# Side-chain requirements of a nanobody interface

The target was the transposon-transfer assisting protein from Eubacteriaceae.

Target sequence: MDLSTEEKQILNTLFKDIKGTTRNEMLCMLYAAKPANDGTVDSQAIIGSINGLILKIFHAEQPEMEAVFAQIPFQFED

Starting nanobody, numbered sequentially along the chain: QVQLQESGGGLVQAGGSLRLSCAASEHISNIFANGWFRQAPGKEREFVAAINWSGTETYYADSVKGRFTISRDNAKRTQYLQMSSLKPEDTAVYYCAAGILIRGGFRLSYKRYWGQGTQVTVSS

Here is the predicted structure of the unmutated complex.
């Protein structure tokens, strides 16, 4: 599964403290995490990244999804 | 700054009902992902229920769907979890959560607030 930097940040934020999450539960948490589209570039970018994640998780094979979840939290060079 | 306080936990017989409440100390604007989570002894914290920013969509873990209802009252700064048809496997410490999702430049910033937890025990 190819993930952008922003998609990895979203996964860290939502799931780093949550374990044993099923595909359905990951999708539930992603749907609930979408902010209001207030017309700003920021809100639209976040919504777009969450929608991209939803599609990737919905279509992933089970081993692929489990491998992604096992990597959370993703590490970044800062 | 923002504090969340759960209440309504306790001991109940299987098949019974409880209503959990989560009060916020301040008004939380631009809230993302209001939710309830739970953790049984020796297990990891798991998702239970969530409600979106507008309150128009609710989401449930498969294990509680049809038995639990999440809601909120913005005037009282309180969210609720109505639990019905309780089972022994629902025994856990229940946590409420609320979050604000903020993008700072090229980095996503998310400040999640957790309550301290309320114990729910369901006896058979």
């Amino acid at each position: 599964m190819d993930l952008s930097t922003e998609e990895k940040q979203i996964l860290n934020t939502l799931f780093k403290d949550i374990k044993g999450t099923t595909r359905n539960e990951m999708l539930c948490m992603l749907y609930a995490a979408k902010p209001a589209n207030d017309g700003t570039v920021d809100s639209q970018a976040i919504i777009g990244s969450i929608n991209g994640l939803i599609l990737k998780i919905f279509h992933a094979e089970q081993p692929e999804m489990e491998a992604v979840f096992a990597q959370i939290p993703f590490q970044f060079e800062d | 700054q923002v504090q969340l306080q759960e209440s309504g936990g306790g001991l109940v017989q299987a098949g019974g009902s409880l209503r959990l409440s989560c009060a916020a100390s301040e008004h939380i604007s631009n809230i993302f992902a209001n939710g309830w989570f739970r953790q049984a002894p020796g297990k990891e914290r798991e998702f239970v229920a969530a409600i979106n920013w507008s309150g128009t969509e609710t989401y449930y873990a498969d294990s509680v769907k049809g038995r639990f209802t999440i809601s909120r009252d913005n005037a009282k700064r309180t969210q609720y979890l109505q639990m019905s048809s309780l089972k022994p496997e629902d025994t856990a410490v229940y946590y409420c959560a609320a979050g604000i999702l903020i993008r700072g430049g090229f980095r996503l910033s998310y400040k999640r607030y957790w309550g301290q937890g309320t114990q729910v025990t369901v006896s058979s």

All structures and binding outcomes described here were computed predictions, and none was measured experimentally.

## CDR contacts along the target helices

The first trial, Y59V+F106Y+L108T, brought a large predicted loss against the starting design, which remained the baseline. The binder's Tyr59 had rested against target Cys28, Tyr31 and Ala32, and its Leu108 against target Gln9, Ile10 and Ile46, while Phe106 had no stable partner. The variant could not be placed reliably, so the cause was unresolved.

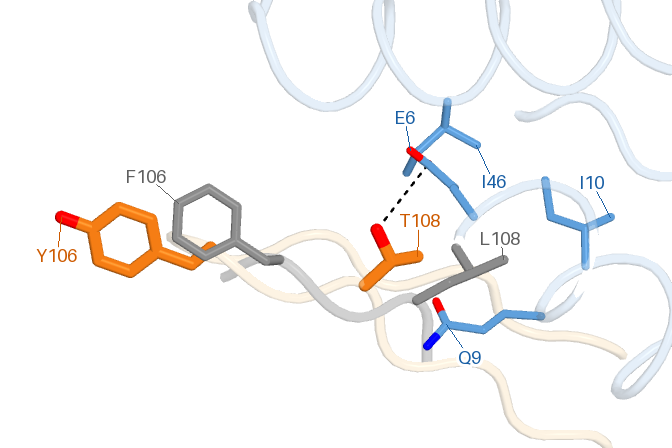
L108T and F106Y near target Gln9, Ile10 and Ile46, with old side chains gray, new ones orange and target residues blue. Dashes in these pictures mark polar contacts in a single prediction; only those that persist from model to model count as bonds in the text.

With F32L+R107L, computed binding went down. In CDR1, Phe32 had grazed target Ala32, Ala33 and Lys34, whereas leucine settled against target Pro35. Binder position 107 only brushed target Gln9 with either side chain. These contacts did not explain the decline, and neither substitution was kept.

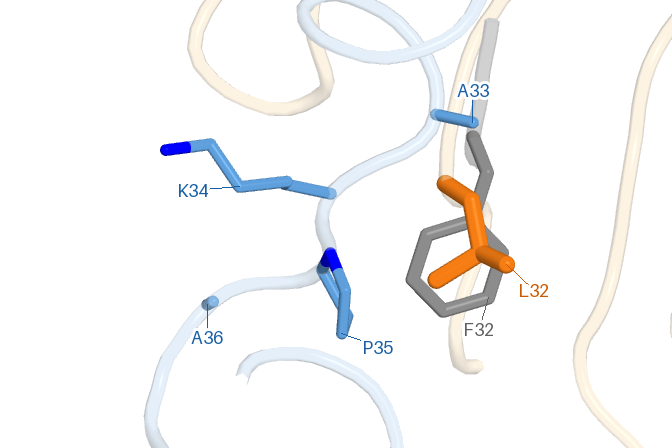
F32L beside target Ala33, Lys34, Pro35 and Ala36.

A33G+L108T came out ahead in the prediction and became the baseline. The binder's Ala33 had pressed against the target's own Ala33, which glycine only skimmed. Thr108 gave up leucine's hydrophobic contacts for a faint touch on target Gln9, and binder Asp62 lost its hydrogen bond to target Asn24. The thinner contacts did not account for the gain, although smaller side chains may have let the loops settle differently.

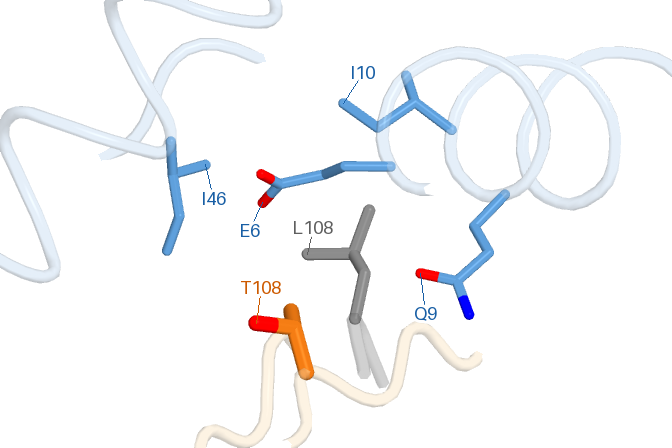
L108T with target Glu6, Gln9, Ile10 and Ile46.

## CDR3 positions 99 to 112

G99I+Y110L raised computed binding and was carried forward. Where Gly99 had lacked a lasting contact, isoleucine reached target Leu14 and Ala33. Tyr110 had hydrogen-bonded to target Glu6 and lain along Gln9, Ile10 and Thr13; leucine instead met target Ile46 and made a backbone hydrogen bond to Thr13. Binder Phe32 and Trp114 also gained contacts with target Ala36 and Ile18, respectively. Aliphatic side chains plausibly suited this largely nonpolar surface, though neither substitution could be credited alone.

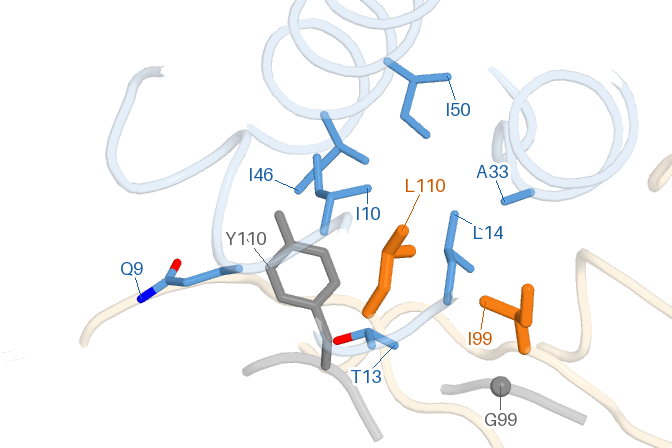
Y110L and G99I among target Thr13, Leu14, Ala33 and Ile46.

L101Q+L110E fell far behind the new baseline in the prediction. Binder Leu101 had leaned on target Pro35, and Leu110 on target Ile46, but the variant had no dependable bound arrangement. Polar and charged groups are costly to remove from water, and these nonpolar partners probably offered little compensation.

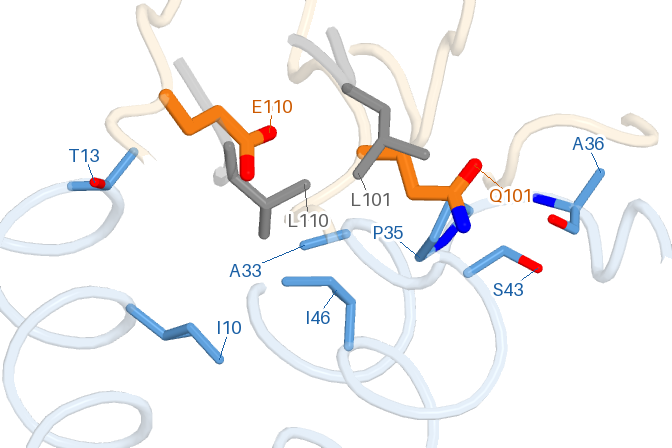
L110E and L101Q, laid onto the earlier design's pose, near target Thr13, Pro35 and Ile46.

R103H+R107Y left computed binding about level and was not adopted. Arg103 had formed salt bridges with target Asp38 and Asp42, whereas histidine lay against Asp42 and hydrogen-bonded to it. Tyr107 lost arginine's slight contact with target Gln9. A new backbone hydrogen bond between binder Gly33 and target Ala32, and contact between binder Leu101 and target Ser43, may have offset the missing charge pairing.

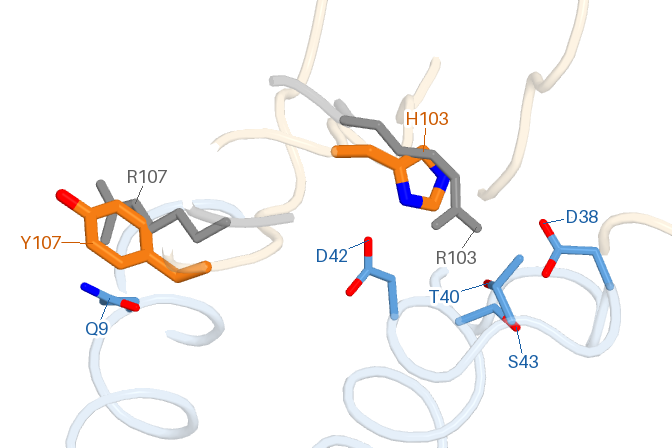
R103H and R107Y with target Gln9, Asp38, Asp42 and Ser43.

A large predicted loss followed L101V+L110Y. The shorter Val101 barely reached target Pro35, which leucine had contacted well. Tyr110 touched target Thr13, Ile46 and Ile50 and hydrogen-bonded to the backbone of target Ala33, but lacked leucine's backbone bond to Thr13. Additional partners for one residue thus did not ensure a better design.

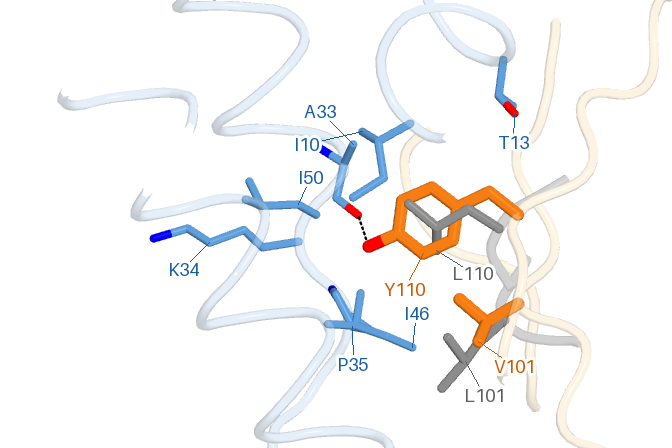
L110Y and L101V among target Thr13, Ala33, Pro35, Ile46 and Ile50.

T108L+L110F+R112T sent computed binding sharply down. In the baseline, Thr108 had come to hydrogen-bond with target Asp42, Leu110 adjoined target Ile46, and Arg112 bonded to the backbone of target Leu14. The variant yielded no trustworthy complex. Losing the threonine hydroxyl, crowding position 110 or shortening position 112 could each have contributed.

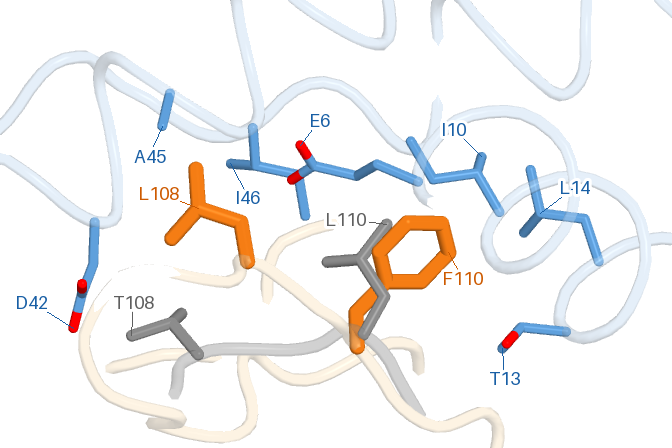
L110F and T108L near target Ile10, Thr13, Asp42 and Ile46.

The L101P+L110D variant came out behind in the prediction. Pro101 lost the contact with target Pro35, and Asp110 merely brushed target Thr13, without leucine's backbone bond or its contact with Ile46. Binder Phe106 moved against target Ile10, Thr13 and Ile46, perhaps partly covering a patch unsuited to a carboxylate. Losses elsewhere included the salt bridge from binder Arg103 to target Asp38.

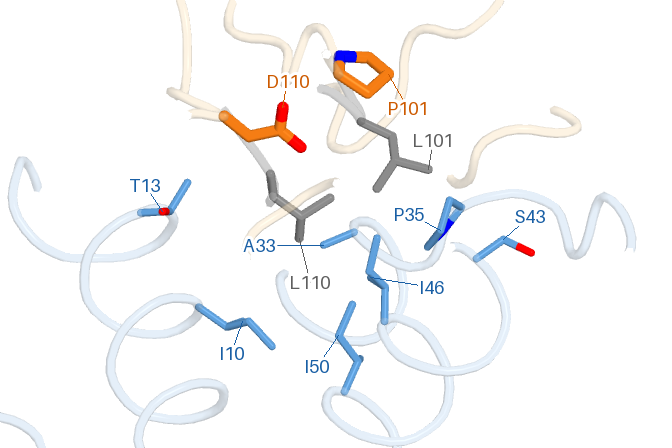
L110D and L101P with target Ile10, Thr13, Pro35 and Ile46.

## CDR2 and the polar contacts of CDR3

I51A+Y59N+R103Y produced a large predicted loss. Ile51 had only skimmed target Ala32, but Tyr59 had covered target Cys28, Tyr31 and Ala32, and Arg103 had paired with target Asp38 and Asp42. No reliable placement emerged for the variant. Removing an aromatic surface and a complementary charge together was a plausible cause.

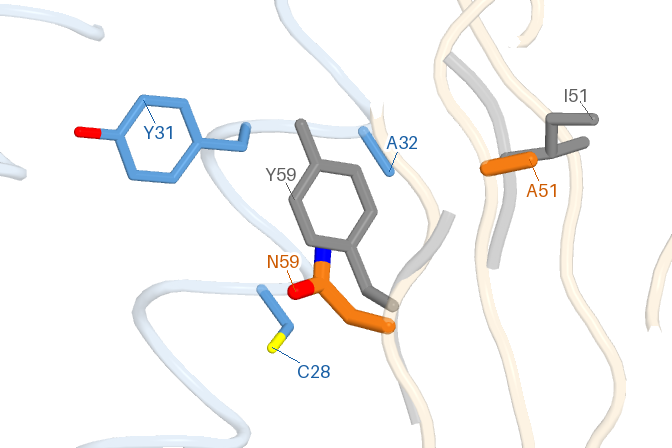
Y59N and I51A facing target Cys28, Tyr31 and Ala32.

Computed binding dropped steeply with T108H+R112V. His108 still touched target Asp42, and Val112 touched target Thr13 and Leu14, but the hydrogen bonds made by threonine and arginine were gone. Binder Trp53 also left target Pro35, and Arg103 lost its salt bridge to target Asp42. Simple contact apparently could not replace well-placed hydrogen bond donors.

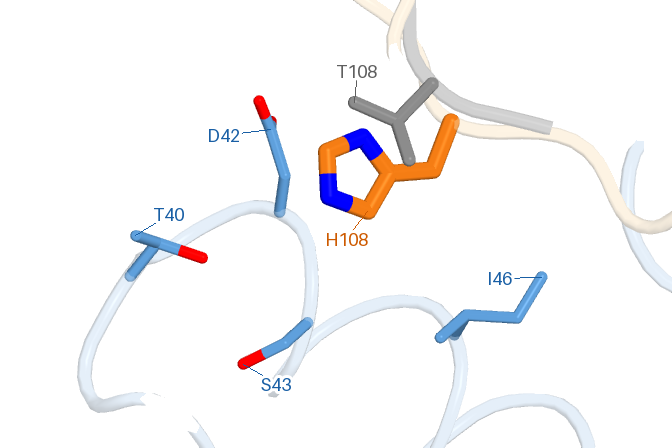
T108H beside target Thr40, Asp42, Ser43 and Ile46.

I51L+E57K+R107Y gave a predicted gain and became the baseline. Leu51 grazed target Ala32 as isoleucine had, position 57 had no persistent partner before or after, and Tyr107 gave up a faint contact with target Gln9. Elsewhere, binder Phe32 exchanged target Ala36 for Ala33 and Lys34, Leu101 exchanged target Pro35 for Ser43, and Ile99 left target Leu14. The benefit may have been indirect, since the substituted residues' own contacts did not explain it.

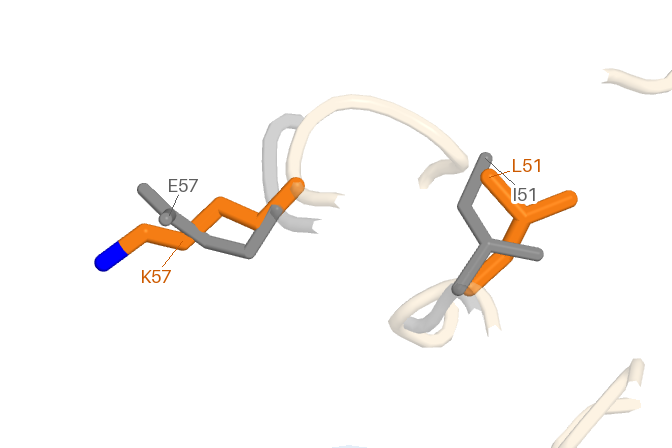
I51L and E57K, with no target residue close enough to be drawn.

## The target loop around Pro35 and its neighbouring helices

F32Y+R112L came out far behind this baseline in the prediction. Phe32 had lain across target Ala33, Lys34 and Pro35, whereas tyrosine, larger by only a hydroxyl, held no stable contact. Leu112 stayed against target Leu14, but its side chain could not reproduce arginine's hydrogen bond to that residue's backbone. Binder Leu101 also parted from target Ser43. Either substitution could have been responsible.

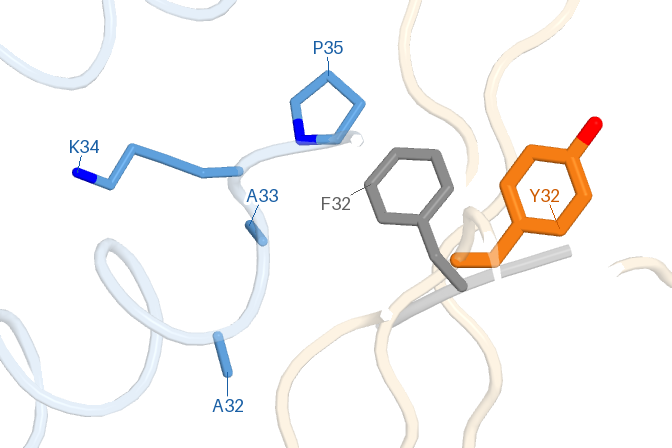
F32Y alongside target Ala32, Ala33, Lys34 and Pro35.

For T108Y+L110Q, the predicted loss was large. Tyr108 retained neither threonine's hydrogen bond to target Asp42 nor its contact with Ile46. Gln110 hydrogen-bonded to target Thr13 but abandoned Ile10 and Ile46, which leucine had covered, and binder Arg103 lost its salt bridge to target Asp38. The pattern suggested that this site preferred a small polar residue near an aliphatic one.

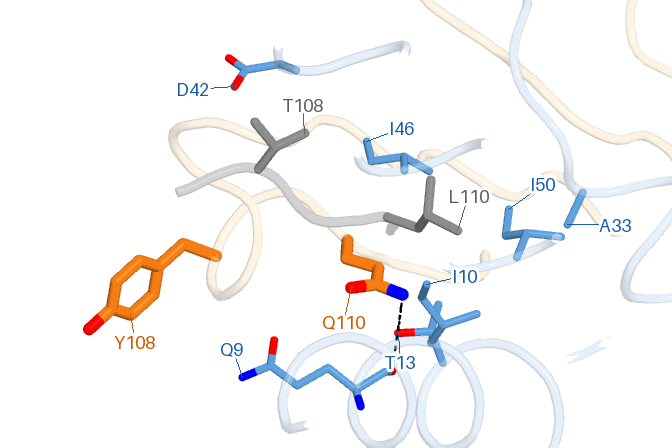
L110Q and T108Y among target Ile10, Thr13, Asp42 and Ile46.

Y59L+R103D greatly lowered computed binding. It removed the binder's ring from target Cys28, Tyr31 and Ala32 and reversed the charge that had faced target Asp38 and Asp42. Repulsion between carboxylates was a likely contributor, although the variant's position was too uncertain for its contacts to be read.

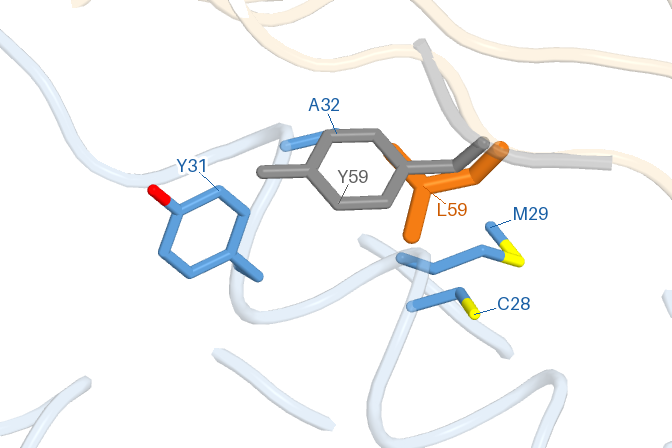
Y59L opposite target Cys28, Met29, Tyr31 and Ala32.

The prediction put A50P+T108L+R112L far behind the baseline. Binder Ala50 had scarcely touched target Ala32, while Thr108 and Arg112 had hydrogen-bonded to target Asp42 and Leu14, respectively. No credible bound geometry was obtained. Leucine side chains cannot supply those bonds, and proline may also have distorted the strand leading into the CDR2 loop.

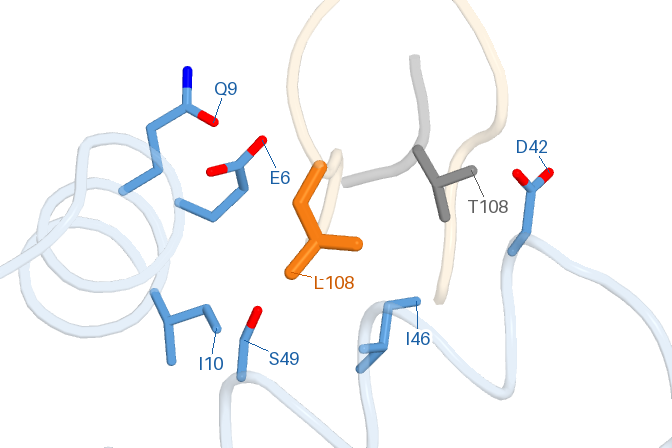
T108L near target Gln9, Ile10, Asp42 and Ile46.

With F32L+Y59F, computed binding went down by a wide margin. Phe59 kept tyrosine's contacts with target Cys28, Tyr31 and Ala32, but Leu32 lost phenylalanine's hold on target Ala33, Lys34 and Pro35. Binder Ile99 regained target Leu14, while Arg103 sat less snugly against target Asp42. The contacts pointed toward position 32, although a role for the Tyr59 hydroxyl could not be excluded.

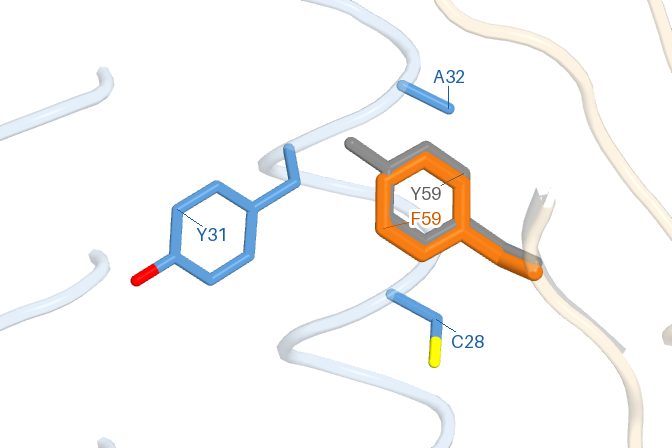
Y59F facing target Cys28, Tyr31 and Ala32.

## The interface as a whole

The best design carried A33G+I51L+E57K+G99I+R107Y+L108T+Y110L. It came out far ahead of the starting nanobody in the prediction, with a confidently modelled interface.

Final sequence: QVQLQESGGGLVQAGGSLRLSCAASEHISNIFGNGWFRQAPGKEREFVAALNWSGTKTYYADSVKGRFTISRDNAKRTQYLQMSSLKPEDTAVYYCAAIILIRGGFYTSLKRYWGQGTQVTVSS

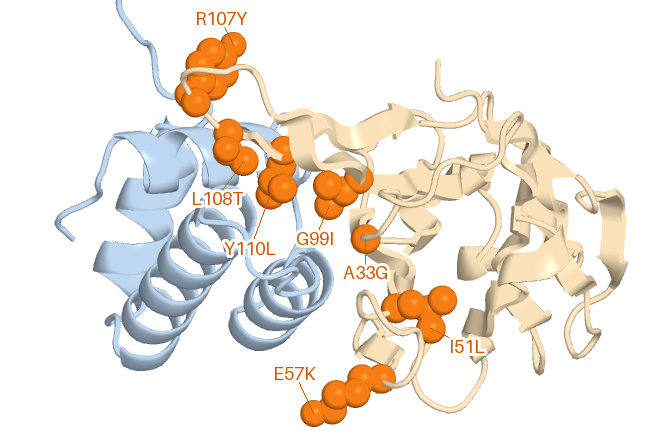
The final complex, with the target pale blue, the binder pale orange and side chains that differ from the start as orange spheres.

The predictions favored a broad nonpolar surface with specific polar anchors, although no position was varied alone. Binder Phe32 and Trp53 presented aromatic rings to the target stretch from Ala33 to Ala36, as Tyr59 did to the preceding helix. The unaltered framework also took part: Phe37, Phe47 and Trp114 together covered target Ile18, Cys28 and Met29, and Arg45 paired backbones with target Lys19.

In CDR3, the favored pattern was aliphatic at Ile99, Leu101 and Leu110, facing the target patch that included Ile10, Ala33 and Ile46. It combined these with a small hydroxyl-bearing residue at 108 for target Asp42, a long hydrogen bond donor at 112 for the backbone of target Leu14, and arginine at 103 for target Asp38 and Asp42, though histidine was tolerated there in one combination.

The predictions disfavored designs that put charged, polar or aromatic side chains in place of binder Leu110, enlarged Thr108, shortened Arg112, made position 103 acidic, or replaced Phe32, Tyr59 or Leu101.